Engineer: How does a nanobody grip a largely helical surface where hydrophobic side chains lie among charged ones? The target is a bacterial VapC family toxin from a type II toxin-antitoxin system.

Target sequence: MRLLLDTNVLLWTLAGSPRIDSVRELILSEESEIFVSTASWWEIAIKASIGKLDADVKTLRIAANDSGFFDLPVLGVHTETLSNLPLLHRDPFDRLIVAQAITEPMRLLTSDAALGAYSALVHRI

Starting nanobody: EVQLVESGGGLVQPGGSLTLSCAASGFTFSEKVMAWYRQAPGKKRELVAFITRRGITDYMDSVKGRFTISRDNAKNSVYLQMNSLRAEDTAVYYCAAGRIAGLPSSWGQGTLVTVSS

Co-folded model of the target and the binder:
Amino acid sequence: MRLLLDTNVLLWTLAGSPRIDSVRELILSEESEIFVSTASWWEIAIKASIGKLDADVKTLRIAANDSGFFDLPVLGVHTETLSNLPLLHRDPFDRLIVAQAITEPMRLLTSDAALGAYSALVHRI
Amino acid sequence: EVQLVESGGGLVQPGGSLTLSCAASGFTFSEKVMAWYRQAPGKKRELVAFITRRGITDYMDSVKGRFTISRDNAKNSVYLQMNSLRAEDTAVYYCAAGRIAGLPSSWGQGTLVTVSS
Repeated sequence: MRLLLDTNVLLWTLAGSPRIDSVRELILSEESEIFVSTASWWEIAIKASIGKLDADVKTLRIAANDSGFFDLPVLGVHTETLSNLPLLHRDPFDRLIVAQAITEPMRLLTSDAALGAYSALVHRI
Repeated sequence: EVQLVESGGGLVQPGGSLTLSCAASGFTFSEKVMAWYRQAPGKKRELVAFITRRGITDYMDSVKGRFTISRDNAKNSVYLQMNSLRAEDTAVYYCAAGRIAGLPSSWGQGTLVTVSS
């Protein structure tokens, strides 16, 4: 099963947060392939640079790679899907990540209830 | 059988230092993410630090600059050097191992650290 983590779920997983407990077994399954969007790394880098997040993108990217997570680059076809999404949500990173999940397809793990309106592929944790 | 055995816990004064050790067996140590967790009375178990197979480390905010995680793959051991200890660091400390950073699948029995003035 191909799972796409949104930015918060990625950070909570690497931080050992109990917030991902409902999907712990799903993420740990050897049948699961875990993907992280470049959009999430970009969002983290921005938040760190403006002081909203105490994170080192290089450290976190290596930790994700050493955990067997795959990078999902943003491609032109993802932006085509994005252009067709209704404006139900204002966060541009979340909208792009949802578009990637729809395009691939992948199941998107998120805590954001608003994203469920975009697709049945959205798995709210 | 996977085994993680912690040692080095004890009573220490605020500002003091302590080194925790964890000896691992029953798995390929060099291929695992190793971590230290702690649980204070009445609180949830929390991640203190992890160290990946390539030696990349990360720490919870409250221990950054005071604690250092390290590993010795030749001895199948992971360590936690704890400096500038505070009363809030009082907890049972658990060694943990797993494939994914932040999501351990194996746990030790724990070692008690008490920081008391």

Analyst: Every structure and binding effect here comes from a computational prediction of the interface, not a measurement. Residues are numbered sequentially along each chain, without an antibody scheme.

Engineer: In the binder's CDR2, I56 rests against target T59 and I62. Is I56V beneficial, detrimental or neutral?

Analyst: Strongly beneficial in the prediction, making it the current lead. Valine keeps both contacts, and binder R53 now also packs against target D66. The shorter branch may let the loop settle closer.

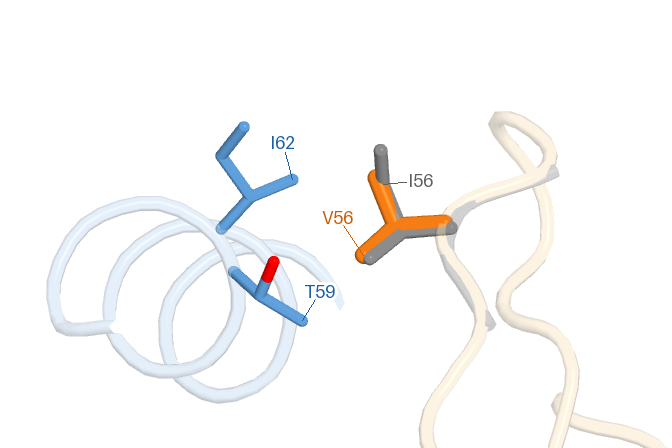
I56V beside target T59 and I62, with the old side chain gray, the new one orange and target residues blue. The close-ups each come from a single predicted structure, whose polar contacts are dashed; the text goes by what most predictions agree on, which may be fewer bonds.

Engineer: Binder D58, also in CDR2, grazes target T59 and L60. Does D58S improve or worsen binding?

Analyst: Neither; it looks neutral in the model and is not kept. Serine makes no steady contact, suggesting the carboxylate contributes little.

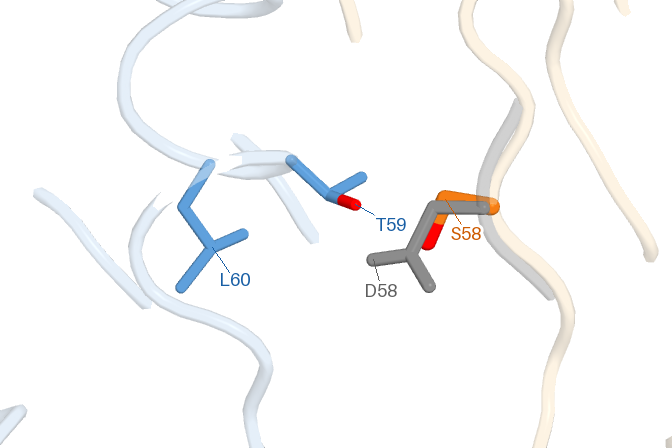
D58S near target T59 and L60.

Engineer: In CDR3, L103 nestles among target T13, I20, R24, I27 and L28. Would L103D leave binding unaffected?

Analyst: No, predicted binding drops sharply, so leucine stays. The variant cannot be placed reliably on the target. Burying a carboxylate in this largely nonpolar pocket would probably cost too much lost hydration.

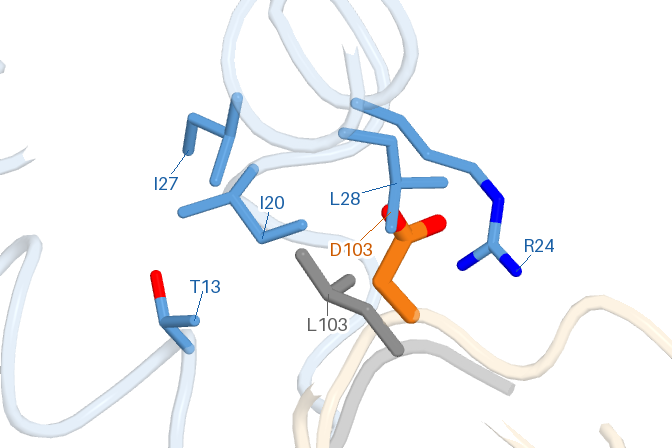
L103D laid onto the earlier design's pose, among target T13, I20, R24, I27 and L28.

Engineer: CDR2's R54 hydrogen-bonds to target N65 and lies against target D66, forming a salt bridge. Does R54S improve complementarity?

Analyst: Yes, modelled binding improves, and this becomes the current lead. Serine hydrogen-bonds to target D66. A compact polar group may suit this spot better than a long, flexible arginine, even without the charge.

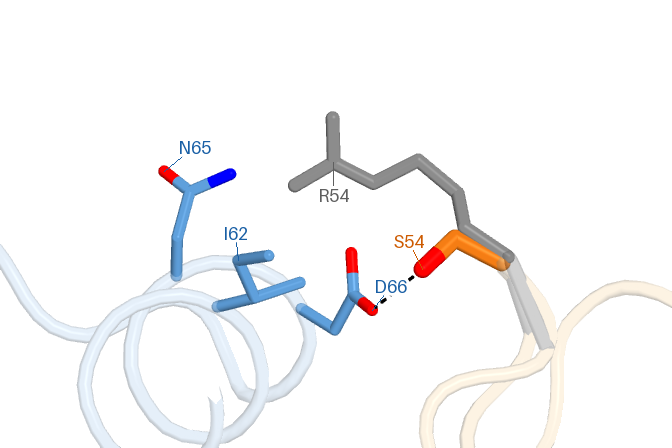
R54S with target I62, N65 and D66.

Engineer: Next door, binder R53 packs against target D66 and pairs with its charge. How would you label R53K?

Analyst: Neutral, by prediction, so the current lead stands. Lysine keeps the packing without the salt bridge, which suggests that bridge adds little.

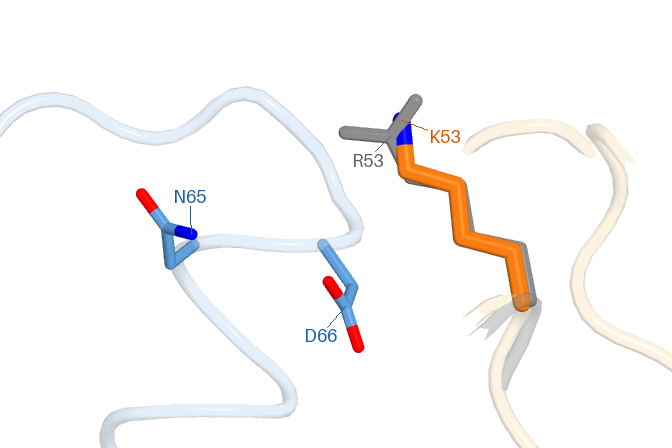
R53K beside target N65 and D66.

Engineer: Binder L103 still contacts target T13, I20, R24, I27 and L28. With binder S54 in place, does L103D help or hurt?

Analyst: It hurts predicted binding badly and is dropped. Again no dependable pose emerges; the CDR2 change apparently cannot offset losing this hydrophobic anchor.

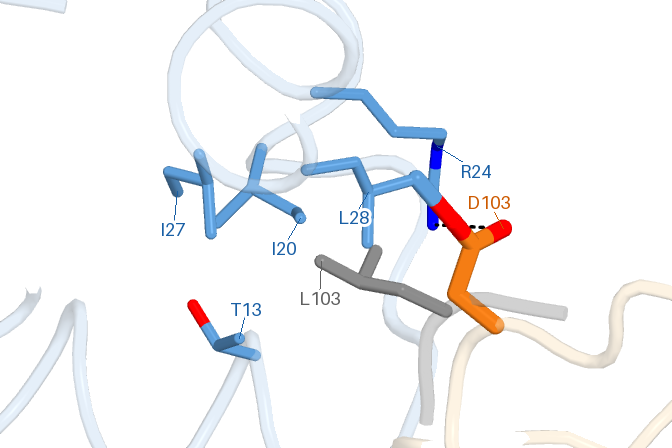
L103D with target T13, I20, R24, I27 and L28.

Engineer: CDR3's A101 hydrogen-bonds through its backbone to target S67. Is binding indifferent to A101V?

Analyst: No, it is expected to rise, and valine joins the current lead. It keeps that bond and reaches target L14, while binder D58 now leans on target T59. The added methyl groups plausibly fill spare nonpolar space.

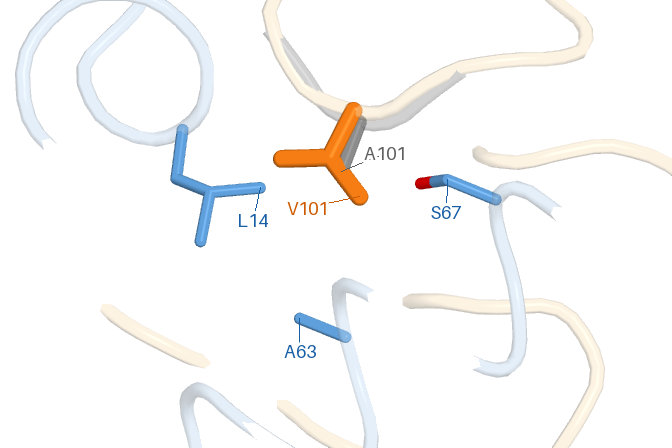
A101V among target L14, A63 and S67.

Engineer: Binder S54 hydrogen-bonds to target D66. Does S54Y make a better fit?

Analyst: No, computed binding worsens greatly, and serine stays. Tyrosine lies against target D66 without the hydrogen bond. Binder R53 loses its packing and salt bridge there, and binder T52 leaves target A63. The bulky ring probably displaces the loop.

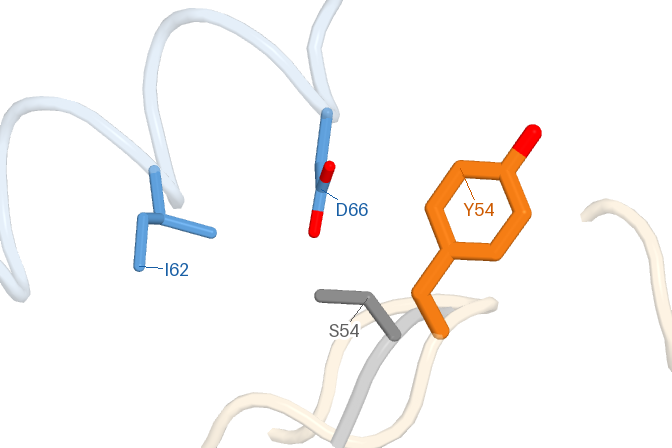
S54Y beside target I62 and D66.

Engineer: CDR3's G102 only brushes target T13 and G16. Is G102A helpful, harmful or neutral?

Analyst: Very harmful in the model, so it is set aside. Alanine meets target A15, and binder V101 reaches target A63. However, binder L47 loses target A15 and G16, and binder F50 loses target A63. Even a methyl group seems enough to shift how the nanobody sits.

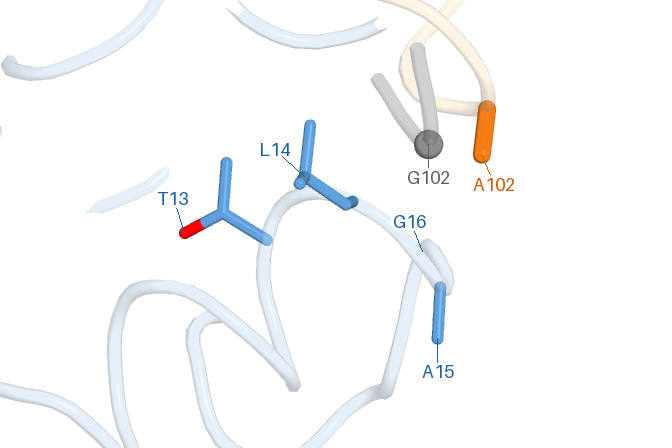
G102A with target T13, L14, A15 and G16.

Engineer: Binder R53 has its packing and salt bridge with target D66. Does R53S strengthen or weaken binding?

Analyst: Neither, as predicted here, and arginine remains. Serine hardly reaches target D66, so this position appears to need neither length nor charge.

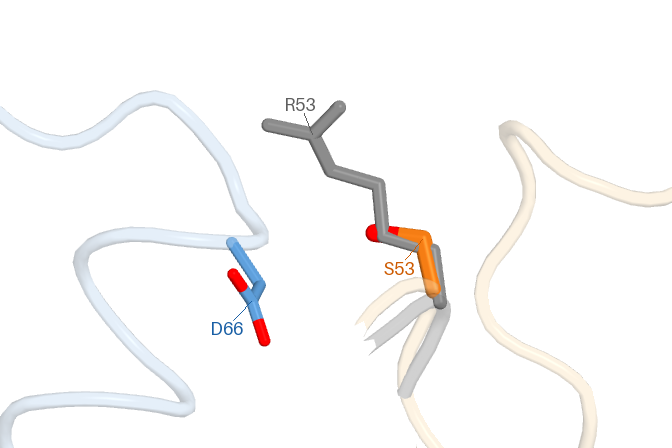
R53S near target D66.

Engineer: CDR3's I100 sits against target I27, L28, S67 and F69. Would binding be the same with I100P?

Analyst: No, it is predicted to fall steeply, so isoleucine stays. Proline retains only target S67 and F69. Also lost are the hydrogen bonds from binder R99 to the target's L28 backbone and from the binder's P104 backbone to target R24. Proline likely both covers less surface and distorts the loop.

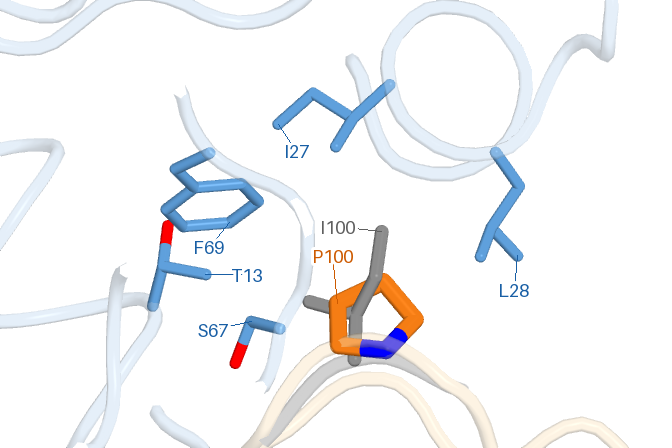
I100P among target T13, I27, L28, S67 and F69.

Engineer: CDR2's T52 touches target A63 and D66, hydrogen-bonding to the latter. Does T52N match the surface better?

Analyst: No, modelled binding is far worse, and the substitution is discarded. With no trustworthy pose, contacts cannot explain why. Perhaps an amide cannot reproduce threonine's closely spaced hydroxyl and methyl.

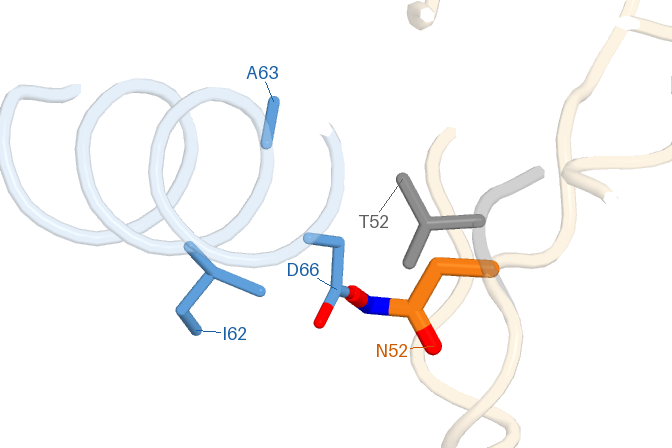
T52N with target I62, A63 and D66.

Engineer: Binder V101 touches target L14 and makes a backbone hydrogen bond to target S67. Which label fits V101L?

Analyst: Strongly detrimental, by prediction, so valine stays. Leucine keeps both interactions, but binder L47 loses target G16, and binder P104 loses its backbone bond to target R24. The space seems to fit valine, while a longer side chain pushes other contacts apart.

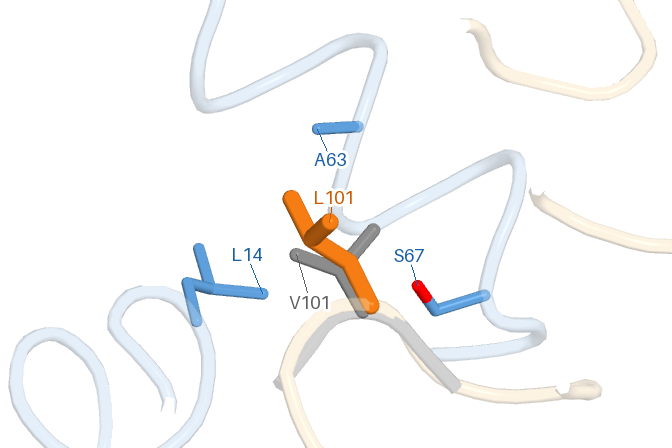
V101L among target L14, A63 and S67.

Engineer: CDR2's F50 rests on target A63. Is binding better or worse with F50D?

Analyst: Much worse in the model, and the current lead holds. Aspartate merely skims target L14. Binder L47 comes off target A15 and G16, and binder D58 off target T59. The ring probably supports neighboring packing in a way a small, charged group cannot.

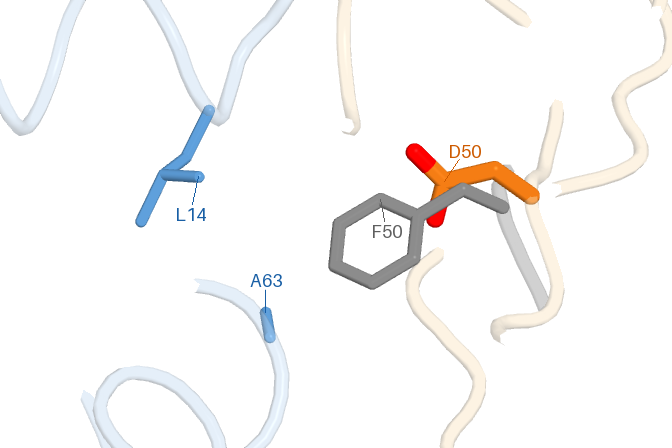
F50D near target L14 and A63.

Engineer: Back at binder G102, lightly touching target T13 and G16, would G102Q leave binding as it is?

Analyst: No, computed binding drops heavily, so glycine stays. This trial yields no convincing placement. Together with the alanine result, it suggests there is no room for a side chain, or that the loop needs glycine's backbone freedom.

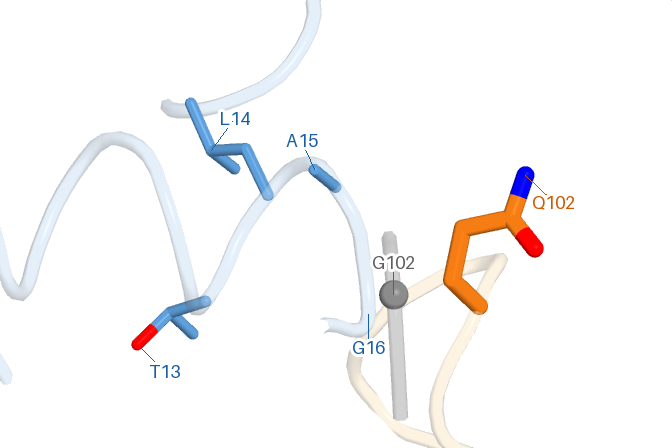
G102Q with target T13, L14, A15 and G16.

Engineer: Binder R53 still packs and forms a salt bridge with target D66. With binder V101 present, does R53K improve the fit?

Analyst: No, predicted binding is essentially unchanged, and lysine is not adopted. It again touches target D66 without the bridge, consistent with a tolerant position.

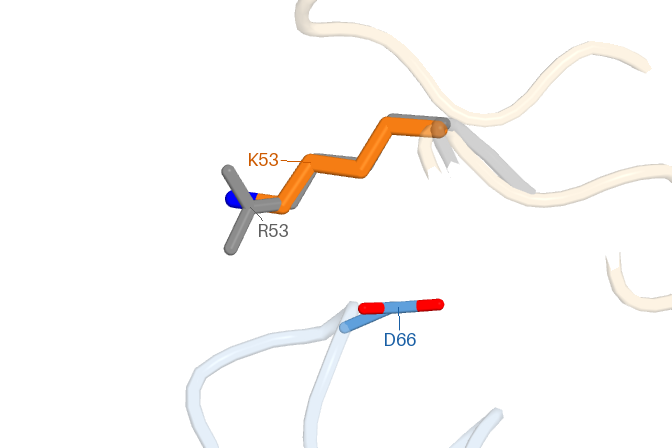
R53K beside target D66.

Engineer: Which design comes out best overall?

Analyst: The one carrying I56V, R54S and A101V. It is predicted to bind far better than the start, with a confidently modelled interface.

Its sequence: EVQLVESGGGLVQPGGSLTLSCAASGFTFSEKVMAWYRQAPGKKRELVAFITRSGVTDYMDSVKGRFTISRDNAKNSVYLQMNSLRAEDTAVYYCAAGRIVGLPSSWGQGTLVTVSS

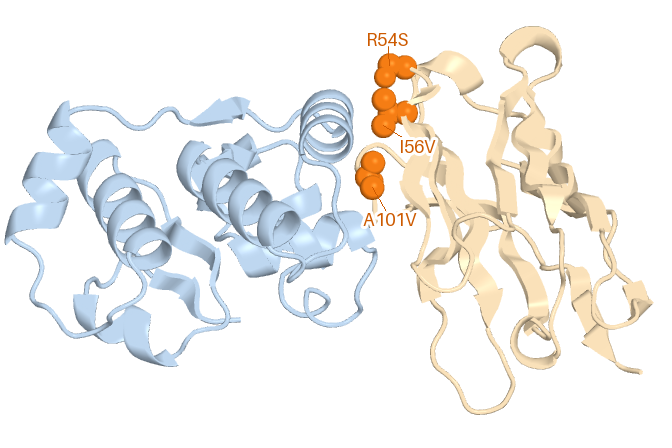
The whole final complex, with the target pale blue, the binder pale orange and the side chains from I56V, R54S and A101V as orange spheres.

Engineer: What does this target want from a binder?

Analyst: The predictions favor a hydrophobic CDR3, with I100 and L103 covering the patch around target I27 and L28, valine at binder position 101 reaching target L14, and glycine at binder position 102.

In CDR2, they favor aromatic F50 over target A63, compact V56 against target T59 and I62, and the small hydroxyl side chains of T52 and S54 hydrogen-bonding to target D66. Salt bridges to that aspartate look dispensable, and binder position 53 accepts arginine, lysine or serine.

On the binder, they argue against aspartate at 50 or 103, proline at 100, asparagine at 52, bulk at 54, leucine at 101 and side chains at 102. Size appears to matter alongside chemistry, since a single carbon can change the modelled fit.